# Substitutions in a minibinder against nucleoside diphosphate kinase

The target is nucleoside diphosphate kinase.

Target sequence: MERTLVIVKPDGIKRGLIGEVISRYERKGLKIVECRMIEADKATLEKHYIEHREKPFYEELVSYMMGGSIMVMIVEGNNAIKLVRNINGKTNPVDAEPGTIRGDFANTMTENIVHASDSVEAAEREISIWF

Starting binder: RSWSEMSLDELRELAKTADFREAAYLAIFLMYRYGAVDRSATDEERRRAEEIVESIFRRFTAEEQEEFWRIYEAVN

Predicted starting complex, target first:
């Protein structure tokens, strides 16, 4: 059974969207295997974002994710990686379709509510970082 | 020479001469520094940063816009 890592970002927490995010995954027949509300520390975020370490936006990205609590989740199901990303929608809110999390709730490119792993390799790595 | 130590005026000037990759990274920097819940920026600073980001996107070709979204998707 495939697993993916999902994060409800600080903007999603502040907007009270935790339940909405979880509900959409469960209605799709996906299972929430682990769910943890945390304040991410810098070291963990640096591991998560290591591929961006040399990029000039890196510190701002890490600072954004430290801007409040996040919820980290392991979501499981057939094709979970692709299904979760389809439920999340495109990161550009103008292009995100109604019925997706971002299409229904995001109104800026920066505050886009959720993260999800984009491959099996990424999912395995990210699960090991956060859990 | 960190971008976090530069003013919006300096960042606007940088945007004018940046190649695609530098401009894409600059847009992402501005989005996270000024467009998020960061309480250090005023409403005027957010608006000015947004104008810089829009000017960057207007200069991208259709192919460059597609590549920008691939870059940004990898961050999110």
């Amino acid at each position: 059974m495939e697993r993916t890592l999902v994060i409800v970002k600080p903007d999603g927490i502040k907007r009270g969207l935790i339940g909405e995010v979880i509900s959409r995954y469960e209605r799709k027949g996906l299972k929430i295997v682990e769910c943890r509300m945390i304040e991410a520390d810098k070291a963990t975020l640096e591991k998560h974002y290591i591929e961006h370490r040399e990029k000039p936006f890196y510190e701002e990205l890490v600072s954004y994710m430290m801007g409040g609590s996040i919820m980290v989740m392991i979501v499981e199901g057939n094709n979970a990686i692709k299904l979760v990303r389809n439920i999340n929608g495109k990161t550009n809110p103008v292009d995100a379709e109604p019925g997706t999390i971002r299409g229904d709730f995001a109104n800026t490119m920066t505050e886009n509510i959720v993260h999800a792993s984009d491959s099996v390799e990424a999912a395995e790595r990210e699960i090991s970082i956060w859990f | 020479r960190s971008w976090s130590e530069m003013s919006l005026d300096e960042l606007r000037e940088l945007a004018k001469t940046a190649d695609f990759r530098e401009a894409a990274y600059l847009a992402i920097f501005l989005m996270y520094r000024y467009g998020a819940v960061d309480r250090s920026a005023t409403d005027e600073e957010r608006r000015r940063a947004e104008e810089i980001v829009e000017s960057i996107f207007r200069r991208f070709t259709a192919e460059e816009q597609e590549e920008f979204w691939r870059i940004y998707e990898a961050v999110n």

All structures and effects on binding here are computed predictions, and none has been measured.

## Step 1: Tyr32Met/Phe57Trp

Tyr32Met/Phe57Trp ranks worse than the parent, the best design so far, which is kept. In the binder's helix 2, Met32 still lies against target Glu60, Leu61 and Tyr64 but gives up Thr110. In helix 3, Trp57 loses the phenylalanine's contact with target Met109. Either loss could matter.

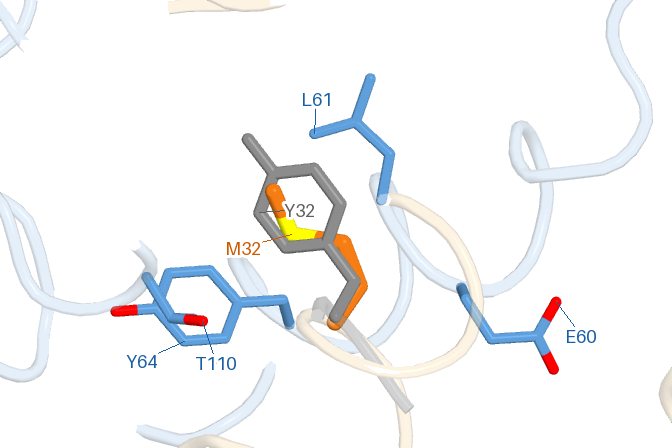
Tyr32Met beside target Glu60, Leu61, Tyr64 and Thr110, with the old side chain gray, the new one orange and target residues blue. In every panel, a dashed line is a polar contact in that particular model; the discussion ignores those that don't recur across predictions.

## Step 2: Phe57Trp/Trp69His/Glu73Met/Asn76Asp

Computed binding goes down with Phe57Trp/Trp69His/Glu73Met/Asn76Asp, so the parent stays. In helix 4, Met73 cannot reproduce the glutamate's salt bridge to target Arg85 or its hydrogen bonds to Thr91. His69 leaves target Asn92 and Met109, which Trp57 now touches. The terminal Asp76 gains salt bridges to target Lys9 and Arg102, apparently too little compensation.

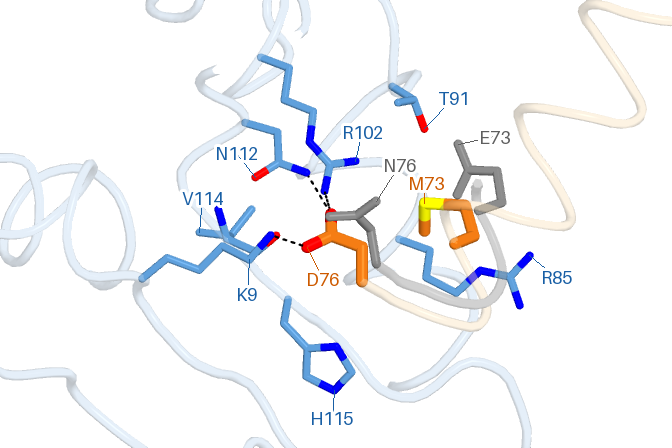
Asn76Asp and Glu73Met with target Lys9, Arg85, Thr91 and Arg102.

## Step 3: Arg33Pro/Tyr72Phe

Arg33Pro/Tyr72Phe is predicted to be very harmful and is dropped. Pro33 gives up the arginine's packing and salt bridge with target Glu60 and, lacking a backbone NH, may strain helix 2. Phe72, in helix 4, still packs against target Thr91 and Met109 and adds Thr110, but cannot hydrogen-bond to the Met109 backbone as tyrosine does.

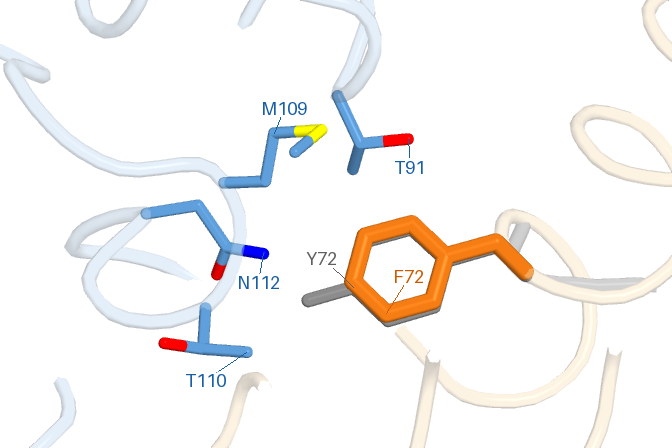
Tyr72Phe with target Thr91, Met109 and Thr110.

## Step 4: Met31Lys/Tyr32Ile/Arg33Lys/Glu73Asn

Met31Lys/Tyr32Ile/Arg33Lys/Glu73Asn is predicted to destabilize the complex, and the parent stands. Lys31 only grazes target Met109 and Thr110, which the methionine engages. Ile32 trades target Thr110 for Phe57, and Lys33 meets Glu60 without a salt bridge. Asn73 loses its hold on target Arg85 and Thr91, while binder Tyr72 comes away from Met109, so the damage may be shared.

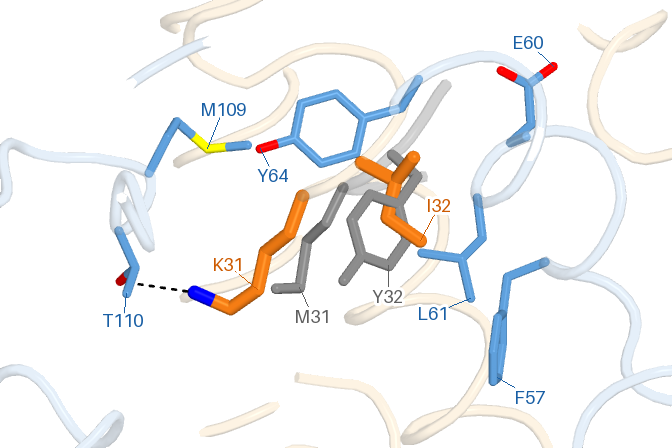
Tyr32Ile and Met31Lys with target Phe57, Glu60, Met109 and Thr110.

## Step 5: Phe29Met/Ala74Asp

Phe29Met/Ala74Asp ranks worse and is set aside. Met29, in helix 2, keeps target Phe57 and Glu60 as partners, though a flexible chain may fit them less snugly than a ring. Asp74, in helix 4, loses the backbone hydrogen bond to target His52 and brings a negative charge near target Asp118, a plausible source of repulsion.

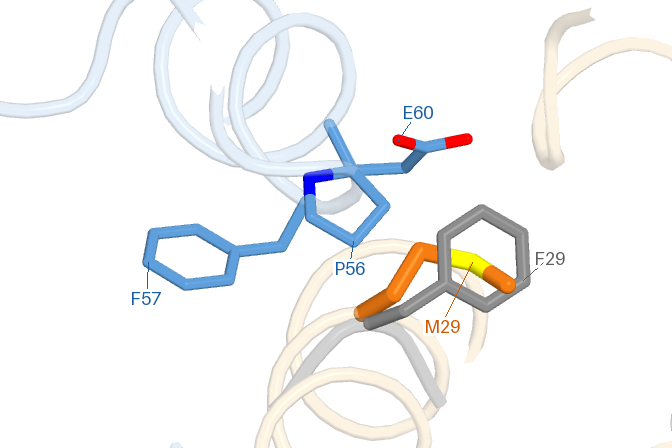
Phe29Met with target Pro56, Phe57 and Glu60.

## Step 6: Ala74Leu/Val75Pro

Ala74Leu/Val75Pro is predicted to be harmless but no improvement, so the parent remains. Leu74 also loses the bond to target His52, suggesting that this bond is dispensable. Pro75 keeps target Leu61 and exchanges Phe57 for His52. So near the chain's end, proline has little helix left to disrupt.

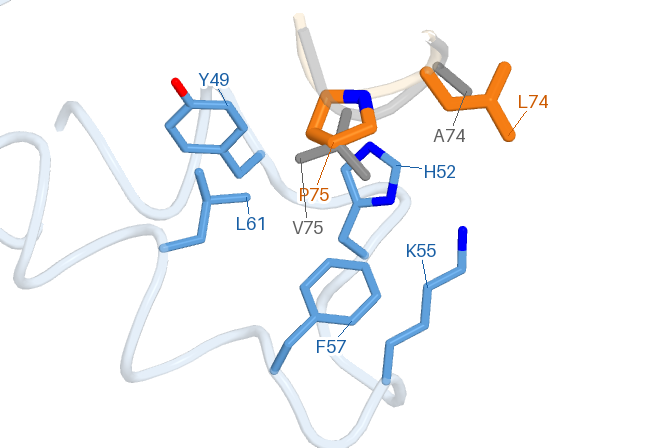
Val75Pro and Ala74Leu with target His52, Lys55, Phe57 and Leu61.

## Step 7: Tyr25Lys/Ala74Met

Computed binding falls sharply with Tyr25Lys/Ala74Met, and the pair is discarded. In helix 2, Tyr25 rests on target Lys55, Pro56 and Phe57, whereas Lys25 loses Lys55 and puts a positive charge in place of a broad ring. Met74 retains the backbone bond to target His52, making position 25 the likelier cause.

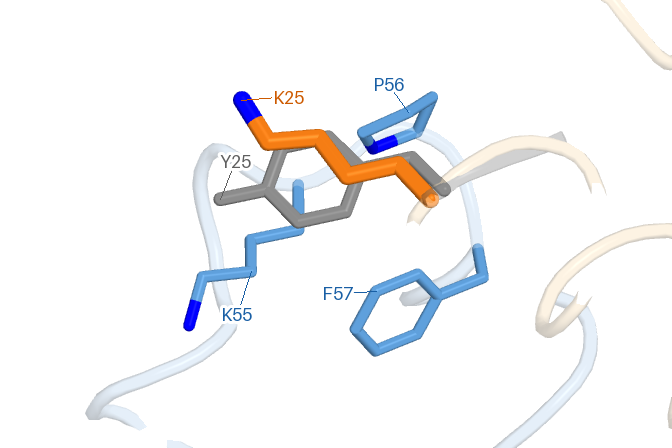
Tyr25Lys with target Lys55, Pro56 and Phe57.

## Step 8: Met31Ala/Tyr72Trp

Met31Ala/Tyr72Trp ranks better and becomes the parent. Trp72 keeps the packing on target Thr91 and Met109, adds Thr110, and preserves the hydrogen bond to the Met109 backbone, presumably through its ring NH. Ala31 still touches target Met109 but loses its backbone bond to Thr110, and binder Phe68 now reaches Met109. The smaller residue may make room for the larger ring, though neither is tested alone.

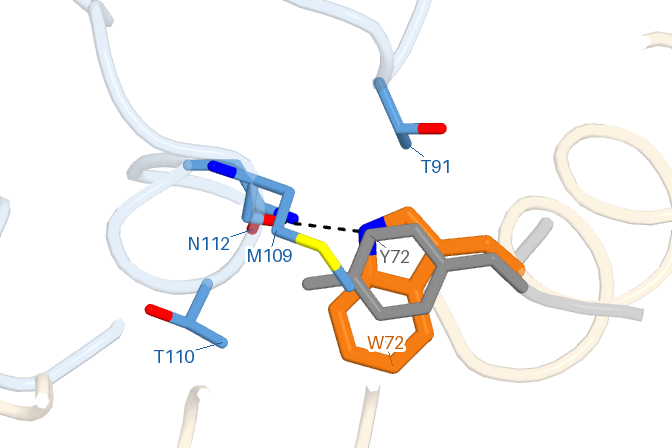
Tyr72Trp with target Thr91, Met109, Thr110 and Asn112.

## Step 9: Ala31Lys/Arg33Leu/Phe57Met/Ala74Lys

Ala31Lys/Arg33Leu/Phe57Met/Ala74Lys is predicted to destabilize the complex greatly and is rejected. Lys31 places a charge beside nonpolar target Met109, Leu33 replaces the salt bridge to Glu60 with packing, and Met57 has no lasting target contact. Lys74 gains a salt bridge to target Asp118 and a backbone bond to His52. These contacts do not readily explain so large a drop.

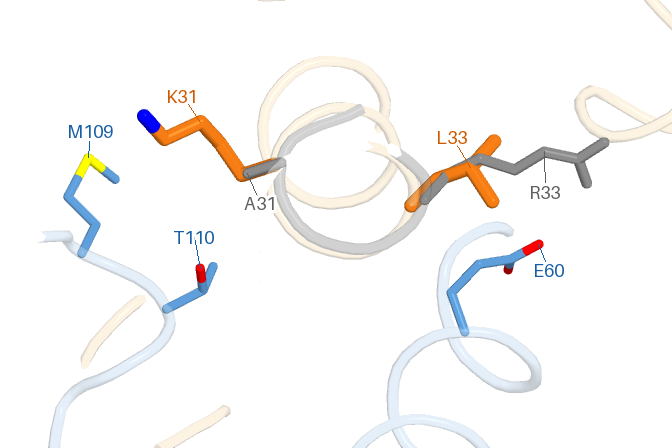
Ala31Lys and Arg33Leu with target Glu60, Met109 and Thr110.

## Step 10: Tyr25Phe/Ala36Glu/Val37Gln/Ala74Pro

Tyr25Phe/Ala36Glu/Val37Gln/Ala74Pro ranks about level with the parent, which is retained. Phe25 keeps the tyrosine's partners, suggesting that the ring matters more than the hydroxyl. In the loop after helix 2, Glu36 leaves target Tyr64, while Gln37 moves from Glu111 to pack against Tyr64 and hydrogen-bond to its backbone. Pro74, like the alanine, only brushes the target.

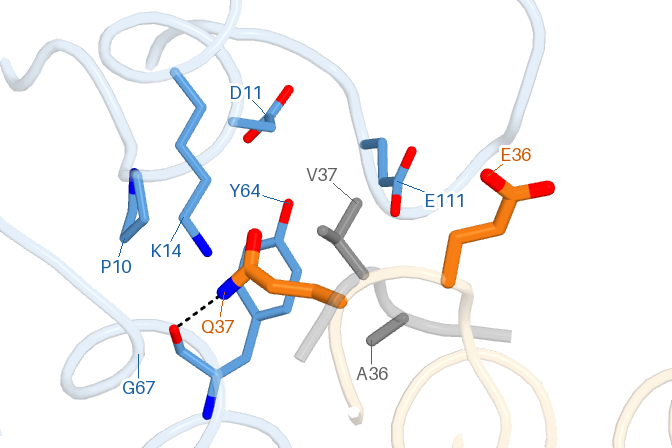
Val37Gln and Ala36Glu with target Lys14, Tyr64 and Glu111.

## Step 11: Tyr32Phe/Arg33Lys

Computed binding hardly moves with Tyr32Phe/Arg33Lys, so the parent stays. Phe32 holds target Glu60, Leu61 and Tyr64 but not Thr110, and Lys33 packs against Glu60 without a salt bridge. Neither the hydroxyl nor that charge pair appears essential.

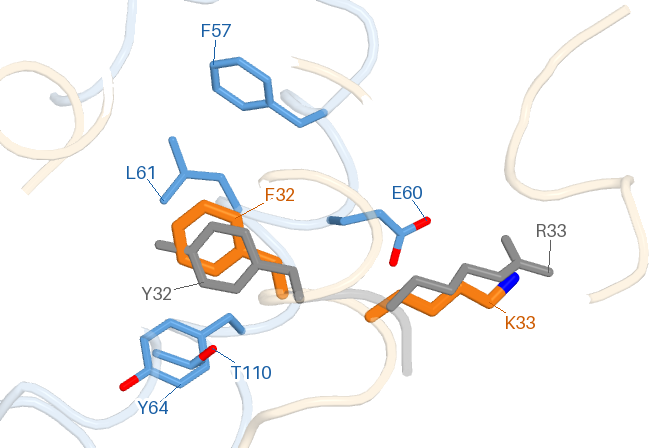
Tyr32Phe and Arg33Lys with target Glu60, Leu61, Tyr64 and Thr110.

## Step 12: Glu73Asp/Val75Ala

Glu73Asp/Val75Ala is predicted to be harmless, without displacing the parent. Asp73 loses the salt bridge to target Arg85 but, unlike methionine or asparagine here, keeps the hydrogen bonds to Thr91, which may be the more valuable interaction. Ala75 gives up packing on target His52, Phe57 and Leu61 at little apparent cost.

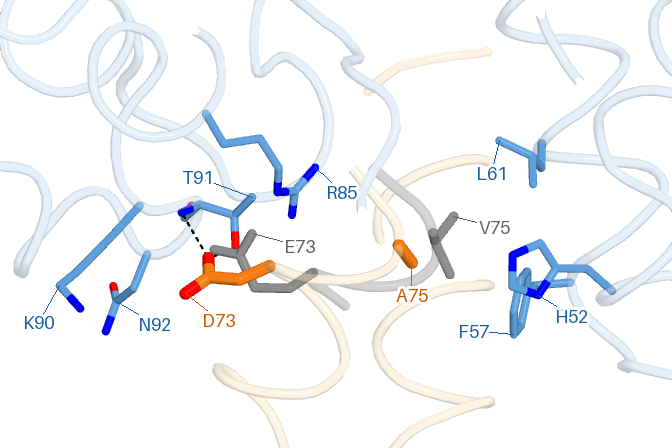
Glu73Asp and Val75Ala with target His52, Leu61, Arg85 and Thr91.

## Step 13: Ile28Met/Tyr32Phe

Ile28Met/Tyr32Phe leaves the ranking about unchanged and is not carried forward. In helix 2, Met28 rests on target Phe57 as the isoleucine does, and Phe32 swaps target Thr110 for Phe57. Both keep nonpolar side chains against a nonpolar patch, which probably explains the tolerance.

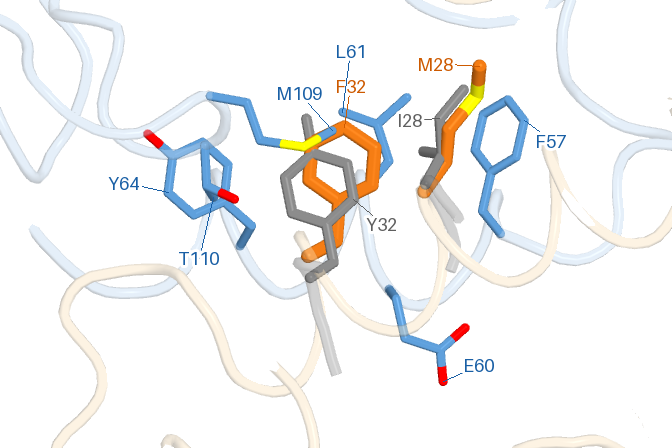
Tyr32Phe and Ile28Met with target Phe57, Glu60, Leu61 and Tyr64.

## Step 14: Tyr32Phe/Arg33Lys/Arg39Gln/Glu63Ala

Tyr32Phe/Arg33Lys/Arg39Gln/Glu63Ala neither raises nor lowers computed binding appreciably, and the parent holds. Phe32 keeps all the tyrosine's partners, while Lys33 again forgoes the salt bridge to target Glu60. Loop position 39 only skims target Ser63 with either side chain, and binder position 63, in helix 4, stays off the interface.

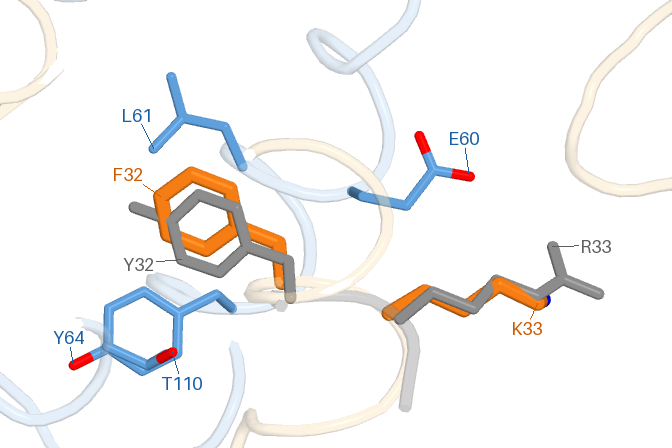
Tyr32Phe and Arg33Lys with target Glu60, Leu61, Tyr64 and Thr110.

## Step 15: Tyr32Phe/Asp38Ile/Arg39Met/Ser40Pro

Tyr32Phe/Asp38Ile/Arg39Met/Ser40Pro is predicted to stabilize the complex and becomes the parent. Where Asp38 has no steady partner, Ile38 settles against target Pro10, Tyr64 and Gly67, and Met39 now packs on Ser63 and Tyr64. Pro40 stays clear of the target but may stiffen the loop. Phe32 again loses target Thr110, and since it brings no gain in earlier combinations, the loop's added nonpolar contact is the likelier explanation.

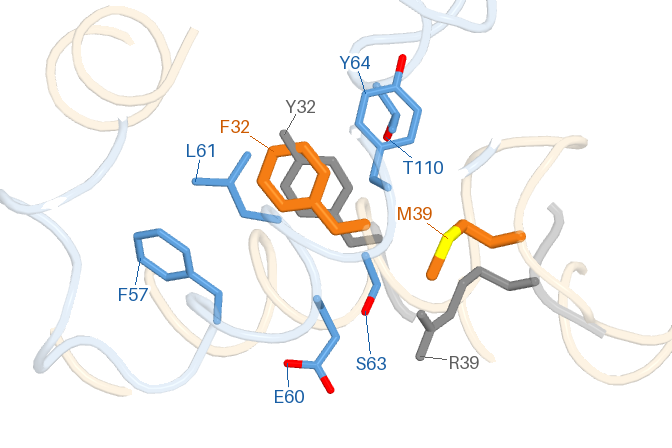
Tyr32Phe and Arg39Met with target Glu60, Leu61, Ser63 and Tyr64.

## Step 16: Arg33Asn/Val37Tyr/Glu73His/Ala74Gln

Arg33Asn/Val37Tyr/Glu73His/Ala74Gln ranks worse and is dropped. The short Asn33 scarcely reaches target Glu60, Tyr37 loses the backbone bond to Glu111, and Gln74 remains peripheral. His73 hydrogen-bonds to target Arg85 but loses the salt bridge and the hydrogen bonds to Thr91, again hinting that an acid suits this position.

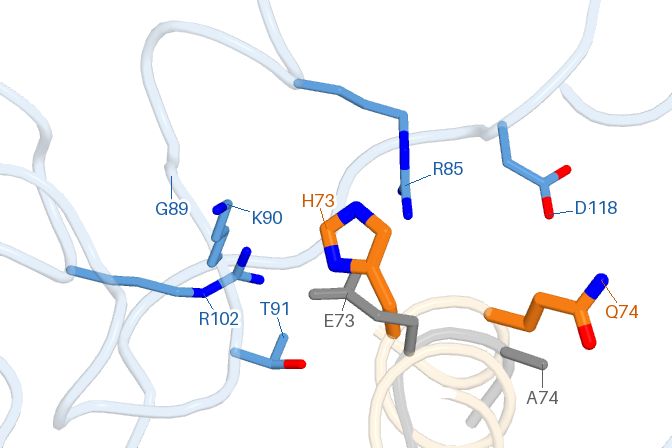
Glu73His and Ala74Gln with target Arg85, Thr91 and Asp118.

## Step 17: Phe29Thr/Ala36Val/Met39Lys/Phe68Asn

Phe29Thr/Ala36Val/Met39Lys/Phe68Asn is predicted to be severely harmful, so the parent is kept. Thr29 retains only a glancing contact with target Phe57 and Glu60, Lys39 leaves Ser63 and Tyr64, and Asn68 leaves Met109. Val36 keeps the alanine's partners. Removing nonpolar packing from separate patches at once probably accounts for the drop.

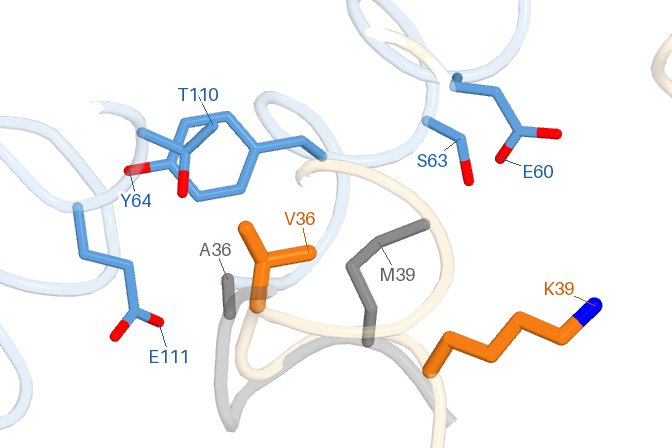
Ala36Val and Met39Lys with target Ser63, Tyr64 and Glu111.

## The final design

The best design is that of step 15, carrying Met31Ala/Tyr32Phe/Asp38Ile/Arg39Met/Ser40Pro/Tyr72Trp. It ranks better than the start, and its interface is predicted with confidence.

Final binder: RSWSEMSLDELRELAKTADFREAAYLAIFLAFRYGAVIMPATDEERRRAEEIVESIFRRFTAEEQEEFWRIWEAVN

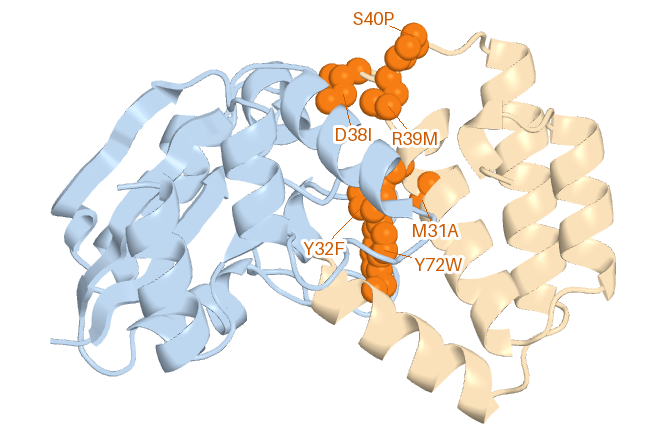
The final complex, with the target pale blue, the binder pale orange and side chains that differ from the start as orange spheres.

## What this target wants from a binder

The predictions favor nonpolar packing across the target's surface from Pro56 to Tyr64. Binder positions 25, 29 and 32 do best with aromatic rings, and 25 and 32 can do without a hydroxyl. Position 28 accepts isoleucine or methionine, and 33 a long arginine or lysine beside target Glu60. Nonpolar residues at binder positions 38 and 39 appear to extend this packing around target Tyr64.

Around target Met109, the favored arrangement is a small residue at binder position 31 with aromatics at 57, 68, 69 and 72, where tryptophan offers both breadth and a hydrogen-bond donor. Binder position 73 prefers an acid that hydrogen-bonds to target Thr91, while Asn76 adds polar contacts with target Lys9, Asn112 and His115. Binder positions 74 and 75 tolerate some variation.

The predictions argue against lysine at binder positions 25 or 31, proline at 33, aspartate at 74, replacing the acid at 73 with an uncharged residue, and trading interface rings for small polar side chains. Every substitution arrives with others, so each of these preferences remains an inference.